# Designing a minibinder for an AB hydrolase-1 domain-containing protein

The target is an AB hydrolase-1 domain-containing protein from Pseudomonadota.

Target sequence: MDMIGKLGFGTVELMGFLLGGFVAQDIALKAPGRVRKLILTGTGPAGGAGIERVGAVSWPLILKGMLTLRDPKTYLFFTSTPNGRRAANDFLARLKERKLDRDKGPTPRAFLRQLAAIKAWGRQAPQDLGRIRIPVLVANGDNDIMVPTSNSRDLARRIPNADLVIYEDAGHGGIFQYHAEFVPKALAFLAA

Starting binder: MEFYKVEDSSELNDFLADILNVESKEEAEKILKEVKEKYGKNIVGVLVKDGDVEIPIYVFERLK

Backbone model:
């Protein structure tokens, strides 16, 4: 029994962000009869260009966050323009408000393993994305430094039935920055 | 690799609040209710575990 069936689901739609996007692609390829639609955000294909360099890109910005006493997501998820900085501040203000009511983020060791998993995905041989025949929505910012935006364009090109949304002046956190546009788009996609 | 549903609505609301960029669980729950009513779909958080790495995936299923 596939993993979707083991959890008691029938046929579903999936959405994944970054690592969740990697796993969602694997599920759609391994259990094609279980997945009706797929939403891929801030992510990329196995073997995608630049993905294996996530550590080299991320560590300087993590250090910058430590030295400036700012959450590293400021630099990792958002652009450095005035618009990007406002988006980062808004996102992190809402996240900070929820800290009292939510689980803690990953431990340092779990974070390092997340980076290693991303790197490993970037080193994998390409998968046959042409086998994903279901409707797919791909979304990202136009300047994702963690998972280069070209990977979202590559997903949309290689998946036969894909729609692509790229948000202007946005990074890895583009769907959070443009949530007012992303959420209705995603719901309309799921309803069609 | 292990999969389990997020049975605590707090965890589901936290996942949704990040995507919706909202400040409270109450706001997230309201939106979730509207999605269920308007689109006939339930949203379920699933955590995929690989050692100490937890990877959230959002599953949409048709209401019965």
């Amino acid at each position: 029994m596939d993993m979707i069936g083991k959890l008691g689901f029938g046929t579903v739609e999936l959405m994944g962000f970054l690592l969740g996007g990697f796993v969602a692609q694997d599920i759609a390829l391994k259990a094609p009869g279980r997945v009706r639609k797929l939403i891929l955000t801030g992510t990329g294909p196995a073997g995608g260009a630049g993905i294996e360099r996530v550590g080299a890109v991320s560590w300087p910005l993590i250090l910058k966050g430590m030295l400036t006493l700012r959450d590293p997501k400021t630099y990792l998820f958002f652009t450095s323009t005035p618009n990007g900085r406002r988006a980062a501040n808004d996102f992190l203000a809402r996240l900070k408000e929820r800290k009292l009511d939510r689980d803690k983020g990953p431990t340092p060791r779990a974070f390092l393993r997340q980076l290693a998993a991303i790197k490993a995905w970037g080193r994998q041989a390409p998968q046959d994305l042409g086998r994903i025949r279901i409707p797919v929505l791909v979304a990202n910012g136009d300047n994702d430094i963690m998972v280069p935006t070209s990977n979202s364009r590559d997903l949309a090109r290689r998946i036969p039935n894909a729609d692509l949304v790229i948000y202007e002046d946005a990074g890895h956190g583009g769907i959070f920055q443009y949530h007012a546009e992303f959420v209705p788009k995603a719901l309309a996609f799921l309803a069609a | 690799m292990e999969f389990y549903k997020v049975e605590d609505s707090s965890e589901l609301n936290d996942f949704l609040a990040d995507i919706l960029n909202v400040e409270s669980k109450e706001e997230a729950e309201k939106i979730l209710k509207e999605v269920k009513e308007k689109y006939g779909k339930n949203i379920v958080g699933v955590l995929v575990k690989d050692g100490d790495v937890e990877i959230p995936i959002y599953v949409f299923e048709r209401l019965k």

Every structure and binding verdict here comes from computation, not from experiment.

## D14N, Y39D and F60M

If we introduce D14N, Y39D and F60M, should we expect the binder to improve?

Prediction: No, expect a decline. The binder's Tyr39 rests against target Leu187 and Ala191, whereas the short, charged Asp39 only grazes Ala191. Binder Asn14 largely lets go of target Arg102, while Met60 retains the old phenylalanine's contacts. Lost hydrophobic cover at position 39 is a plausible cause, and the starting design remains the baseline.

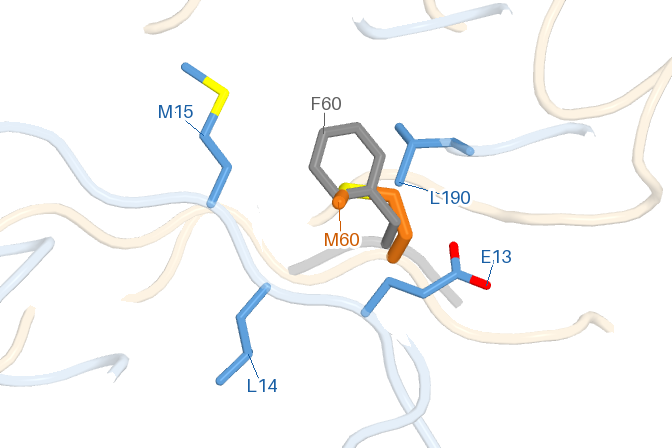
F60M beside target Glu13, Leu14, Met15 and Leu190, with the old side chain gray, the new one orange and target residues blue. Dashes in these pictures mark polar contacts in a single prediction; only those that persist from model to model count as bonds in the text.

## E23Q and Y58F

Suppose E23Q and Y58F are present. Does the design become a poorer binder?

Prediction: No, about as good as before. Binder Phe58 keeps the tyrosine's backbone hydrogen bond and side-chain contact with target Met15, so the hydroxyl seems dispensable. Binder residue 23 stays at the fringe. Neither change is kept.

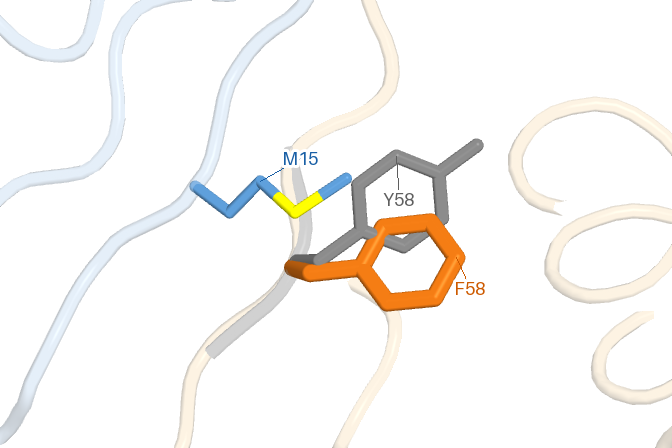
Y58F next to target Met15.

## D18A and E23H

Do D18A and E23H compromise binding?

Prediction: No, binding is intact. Binder residue 18 trades a salt bridge to target Arg98 for contact with Phe91 and Phe176, and binder His23 hydrogen-bonds to target Glu97. Gains and losses may cancel, and the baseline stands.

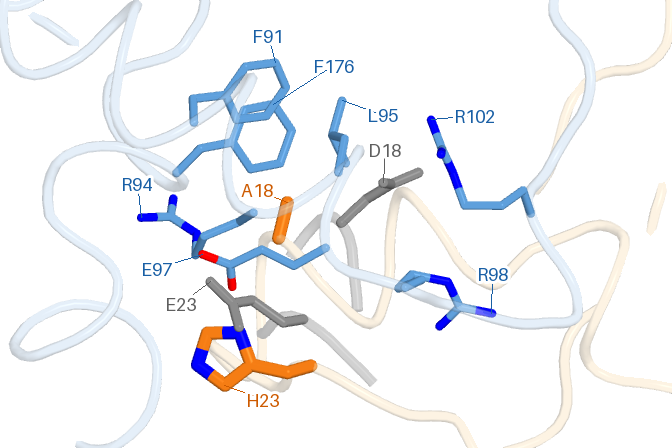
D18A and E23H among target Phe91, Arg94, Glu97, Arg98 and Phe176.

## I55L and V59P

With I55L and V59P, which way does binding move?

Prediction: Sharply downward. The binder can no longer be placed reliably on the target. In the baseline's third strand, Ile55 touches target Leu19 and Val23, and Val59 touches target Phe9, Val12 and Leu14. Proline lacks a backbone NH and suits strands poorly, so it probably disrupts the neighboring strand pairing, though I55L may contribute. Both are dropped.

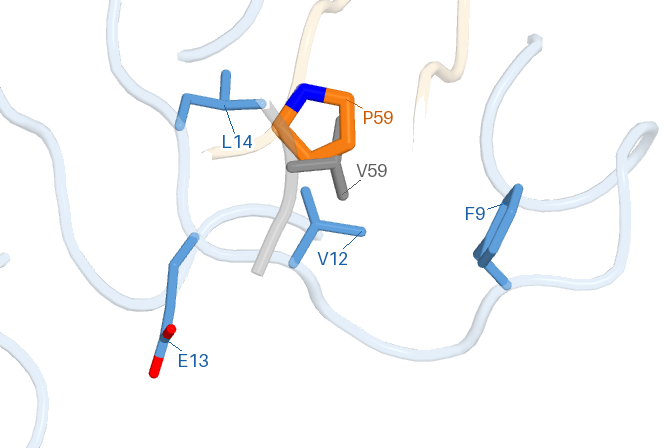
V59P with target Phe9, Val12, Glu13 and Leu14.

## K41L and V53I

True or false: with K41L and V53I, the design binds less well than the baseline.

Prediction: False; it binds better. Binder Lys41 forms a salt bridge with target Glu13 but also sits near the like-charged Arg36. Leu41 gives up both for hydrophobic contact with target Leu190, perhaps a profitable exchange. Binder Ile53 meets target Arg113 and Gln114, as valine does. The pair enters the baseline with shared credit.

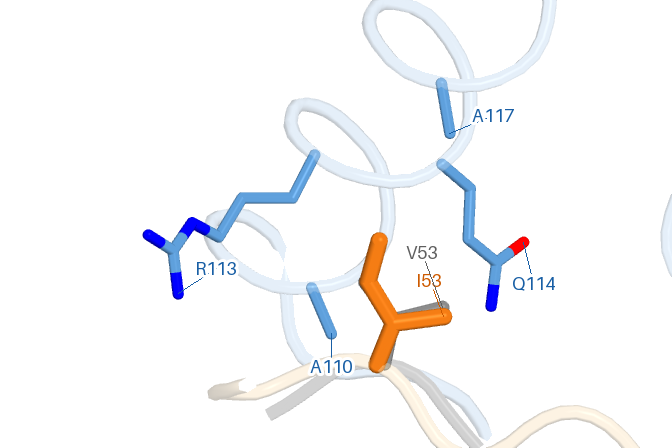
V53I near target Ala110, Arg113, Gln114 and Ala117.

## K5R and D52W

Weaker or stronger: the binder with K5R and D52W?

Prediction: Much weaker. Binder Lys5 lies against target Leu7 and Phe9 and hydrogen-bonds to the Leu7 backbone; Arg5 finds no lasting partner despite having the same charge. Binder Trp52 still touches target Arg113 but cannot replace the aspartate's salt bridges to Arg109 and Arg113. Either loss could matter, and both changes are discarded.

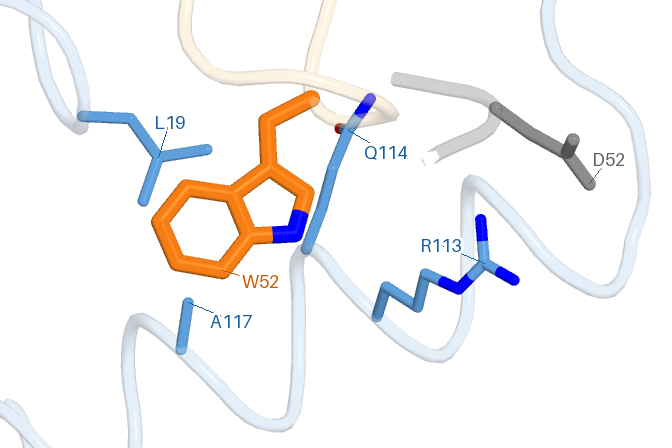
D52W with target Leu19, Arg113, Gln114 and Ala117, the old binder laid onto the new pose.

## V35A, Y58L and R62N

Should we expect V35A, Y58L and R62N to improve the binder?

Prediction: Yes, improvement expected. Binder Arg62 pairs with target Glu13 but brings positive charge close to Arg36 and Lys37. Neutral Asn62 makes little contact, and relief of that repulsion may outweigh the lost salt bridge. Binder Leu58 preserves the contacts with target Met15, while Ala35 loosens its touch on target Leu187. All three join the baseline.

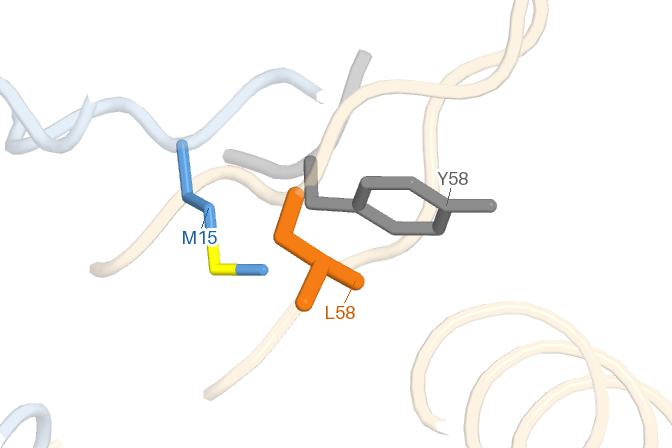
Y58L alongside target Met15.

## V44M, L58V and F60R

Suppose the binder carries V44M, L58V and F60R. Is it a poorer binder?

Prediction: Yes, far poorer, with no dependable bound arrangement. Baseline residues 58 and 60 pair their backbones with target Met15 and Glu13, and binder Val44 touches target Phe9. Arginine would put a charge where Phe60 covers target Met15 and Leu190, a likely problem, though the other changes cannot be cleared. None is kept.

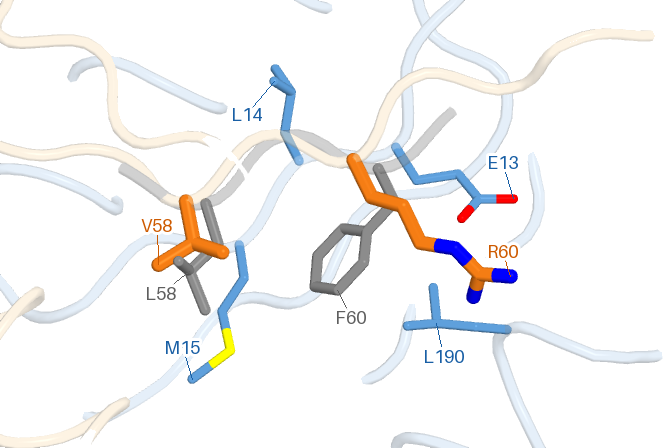
F60R and L58V facing target Glu13, Leu14, Met15 and Leu190.

## N21G and E23S

Is binding compromised by N21G and E23S?

Prediction: No, it is essentially unchanged. Binder Gly21 sheds the asparagine's side-chain contacts with target Phe91, Arg94 and Phe176 but keeps a backbone hydrogen bond to Arg94. Binder Ser23 settles against that arginine, and Leu20 reaches target Met15, possibly compensating. The baseline stays.

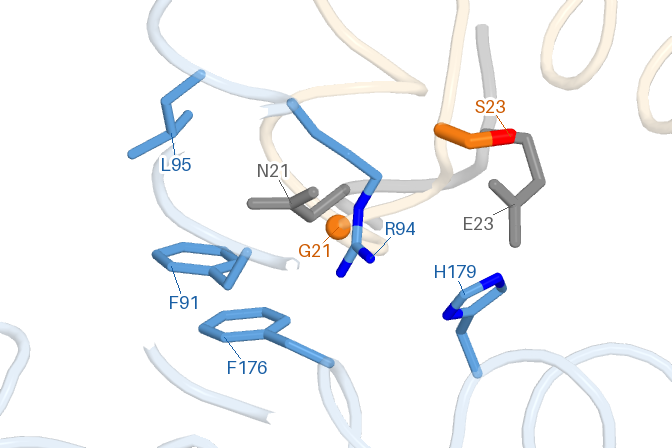
N21G and E23S near target Phe91, Arg94, Leu95, Phe176 and His179.

## A17N and F60I

In which direction do A17N and F60I shift binding?

Prediction: No directional change. Binder Ile60 keeps the backbone bond to target Glu13 and the contact with Leu190, suggesting that an aromatic ring is not essential. Binder Asn17 leans more fully on target Arg98, while Asn21 loses some contacts. Neither change is adopted.

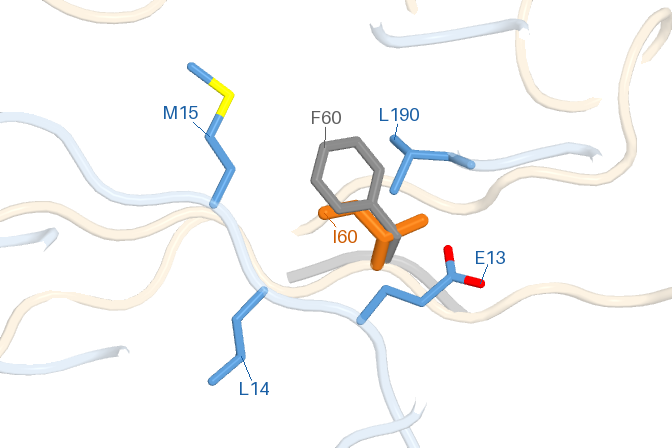
F60I with target Glu13, Leu14, Met15 and Leu190.

## N21G and V44Y

True or false: N21G and V44Y leave the design binding less well than the baseline.

Prediction: False; it binds better. Binder Tyr44 offers target Phe9 a larger, aromatic partner than valine. With Gly21, the binder's loop holds target Arg94 through the backbones of residues 21 and 22 and the side chain of Glu23. Since N21G is neutral alongside E23S, the gain may come from Tyr44, from glycine working with Glu23, or both. This is the new baseline.

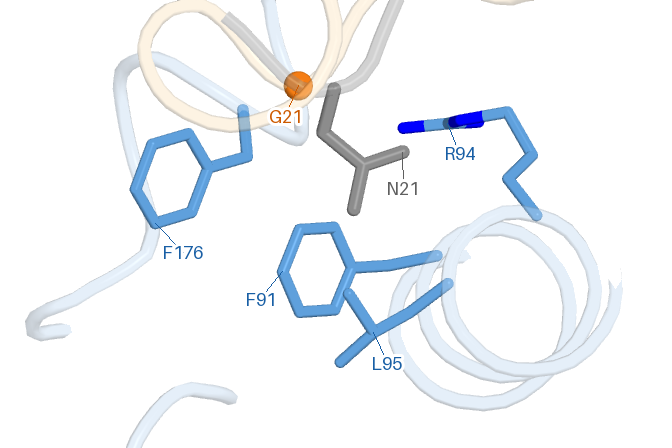
N21G beside target Phe91, Arg94, Leu95 and Phe176.

## L20F and E23S

Weaker or stronger: the design with L20F and E23S?

Prediction: Weaker. Binder Glu23 now makes a salt bridge with target Arg94 and a hydrogen bond with His179. Ser23 loses both and bonds to target Glu97 instead, and the loop's backbone bonds to Arg94 disappear. Binder Phe20 keeps target Val183 but loses Met15. Both changes are set aside.

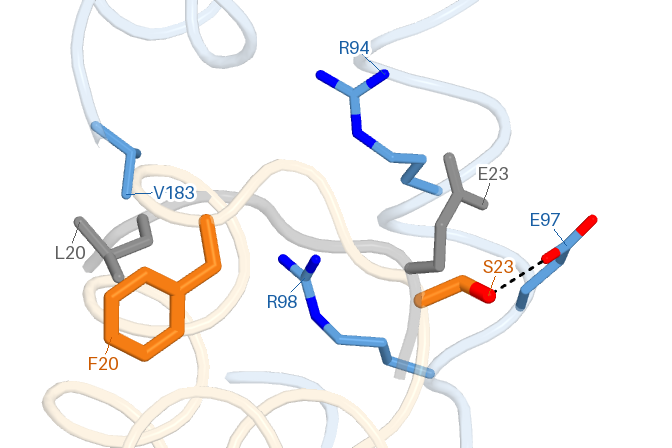
E23S and L20F with target Arg94, Glu97, Arg98 and Val183, the old binder laid onto the new pose.

## E23S and S24T

If we introduce E23S and S24T, should the binder improve?

Prediction: No, expect a decline. Binder Ser23 again turns from target Arg94 to Glu97, while residue 24 only brushes target Arg98 either way. Glu23, replaceable earlier, seems to matter once it is engaged with Arg94. The baseline is retained.

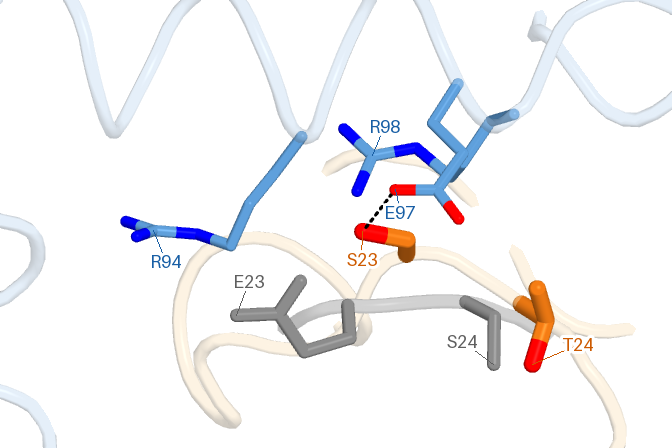
E23S and S24T near target Arg94, Glu97 and Arg98, the old binder laid onto the new pose.

## F3M, L20E and F60T

Suppose F3M, L20E and F60T are present. Does the binder become poorer?

Prediction: Yes, much poorer. Binder Glu20 places a charge by target Met15 and Val183, which leucine covers well. Binder Thr60 hydrogen-bonds to target Glu13 but abandons Leu14, Met15 and Leu190. These hydrophobic losses probably dominate, since binder Met3 keeps its predecessor's contacts and adds target Ile27. Nothing is carried forward.

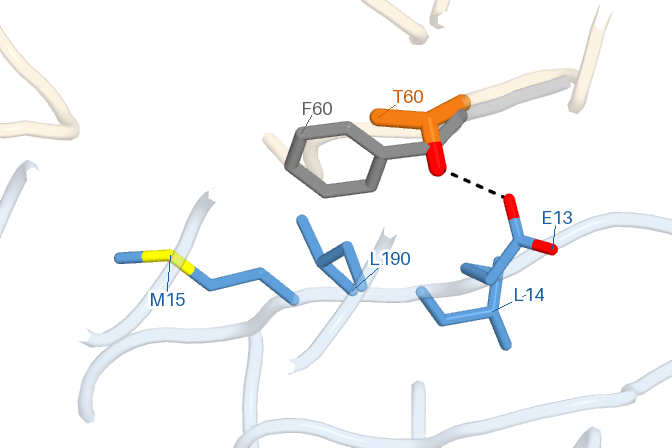
F60T opposite target Glu13, Leu14, Met15 and Leu190.

## A17M, L32A and N62R

Do A17M, L32A and N62R compromise binding?

Prediction: Yes, binding is compromised. Binder Arg62 regains its salt bridge to target Glu13, along with its closeness to Arg36 and Lys37, which fits the earlier suspicion of repulsion. Binder residue 17 still touches target Arg98. Binder residue 32 has no consistent target contact, though shrinking it could affect the fold. The baseline holds.

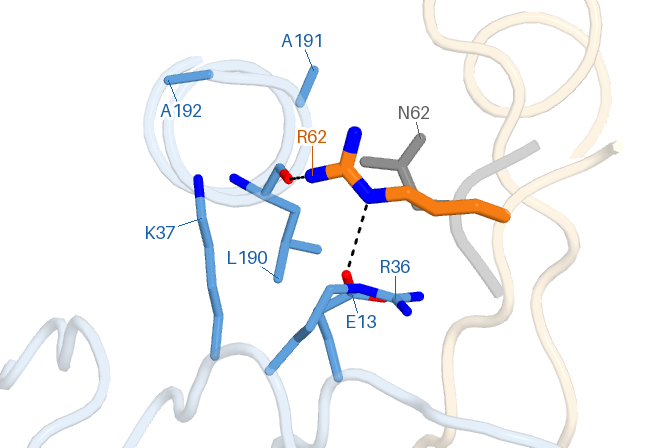
N62R among target Glu13, Arg36, Lys37, Leu190 and Ala191.

## L20F and S24T

Which way does binding go with L20F and S24T?

Prediction: Downward. Binder Phe20 keeps target Met15 and Val183 and adds Phe182, Ala186 and Leu187, while Thr24 stays peripheral. The contacts do not readily explain the decline, although binder Val22 does lose touch with target His179. Neither change is kept.

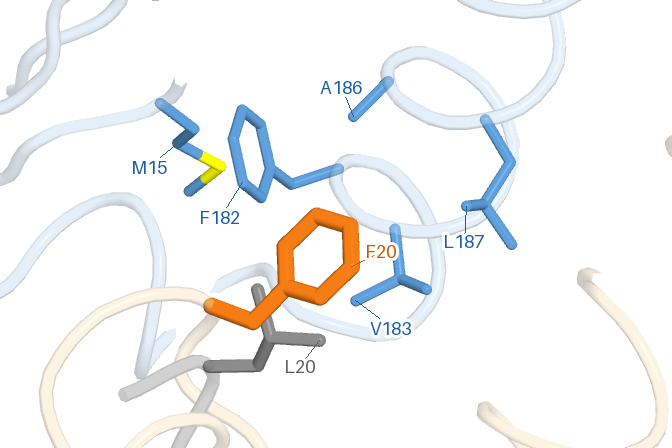
L20F against target Met15, Phe182, Val183, Ala186 and Leu187.

## The final design and what the target favors

The best design carries N21G, V35A, K41L, V44Y, V53I, Y58L and R62N. It is predicted to bind far better than the start, with a confidently modelled interface.

Final sequence: MEFYKVEDSSELNDFLADILGVESKEEAEKILKEAKEKYGLNIYGVLVKDGDIEIPILVFENLK

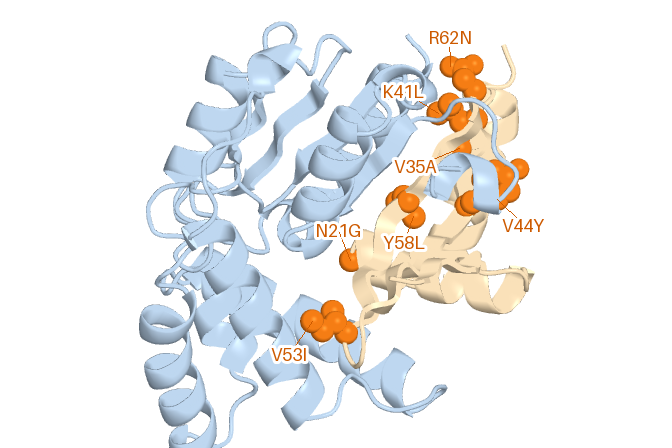
The final complex, with the target pale blue, the binder pale orange and side chains that differ from the start as orange spheres.

The predictions favor an intact third strand in the binder, with residues 58 and 60 pairing with target Met15 and Glu13. Tyrosine, phenylalanine or leucine serves at 58, valine at 59, and a sizeable hydrophobe such as phenylalanine or isoleucine at 60. They also favor binder Leu20, Tyr39 and Leu41 over the target's hydrophobic helix face from Val183 to Ala191, and binder Lys5 and Tyr44 against target Phe9.

Acidic side chains suit the target's arginines in the models: binder Asp52 near Arg109 and Arg113, and Glu23, supported by the Gly21 loop, at Arg94. Binder Asp18 pairs with target Arg98 and Arg102, though an earlier design tolerates its loss.

The changes to avoid, all inferred from combinations, are proline in the pairing strand, charged or small polar residues at binder positions 20, 39 and 60, and extra bulk at 20. Replacing Lys5 and Asp52 together also fares badly, and the predictions disfavor positive charge at binder positions 41 and 62, near target Arg36.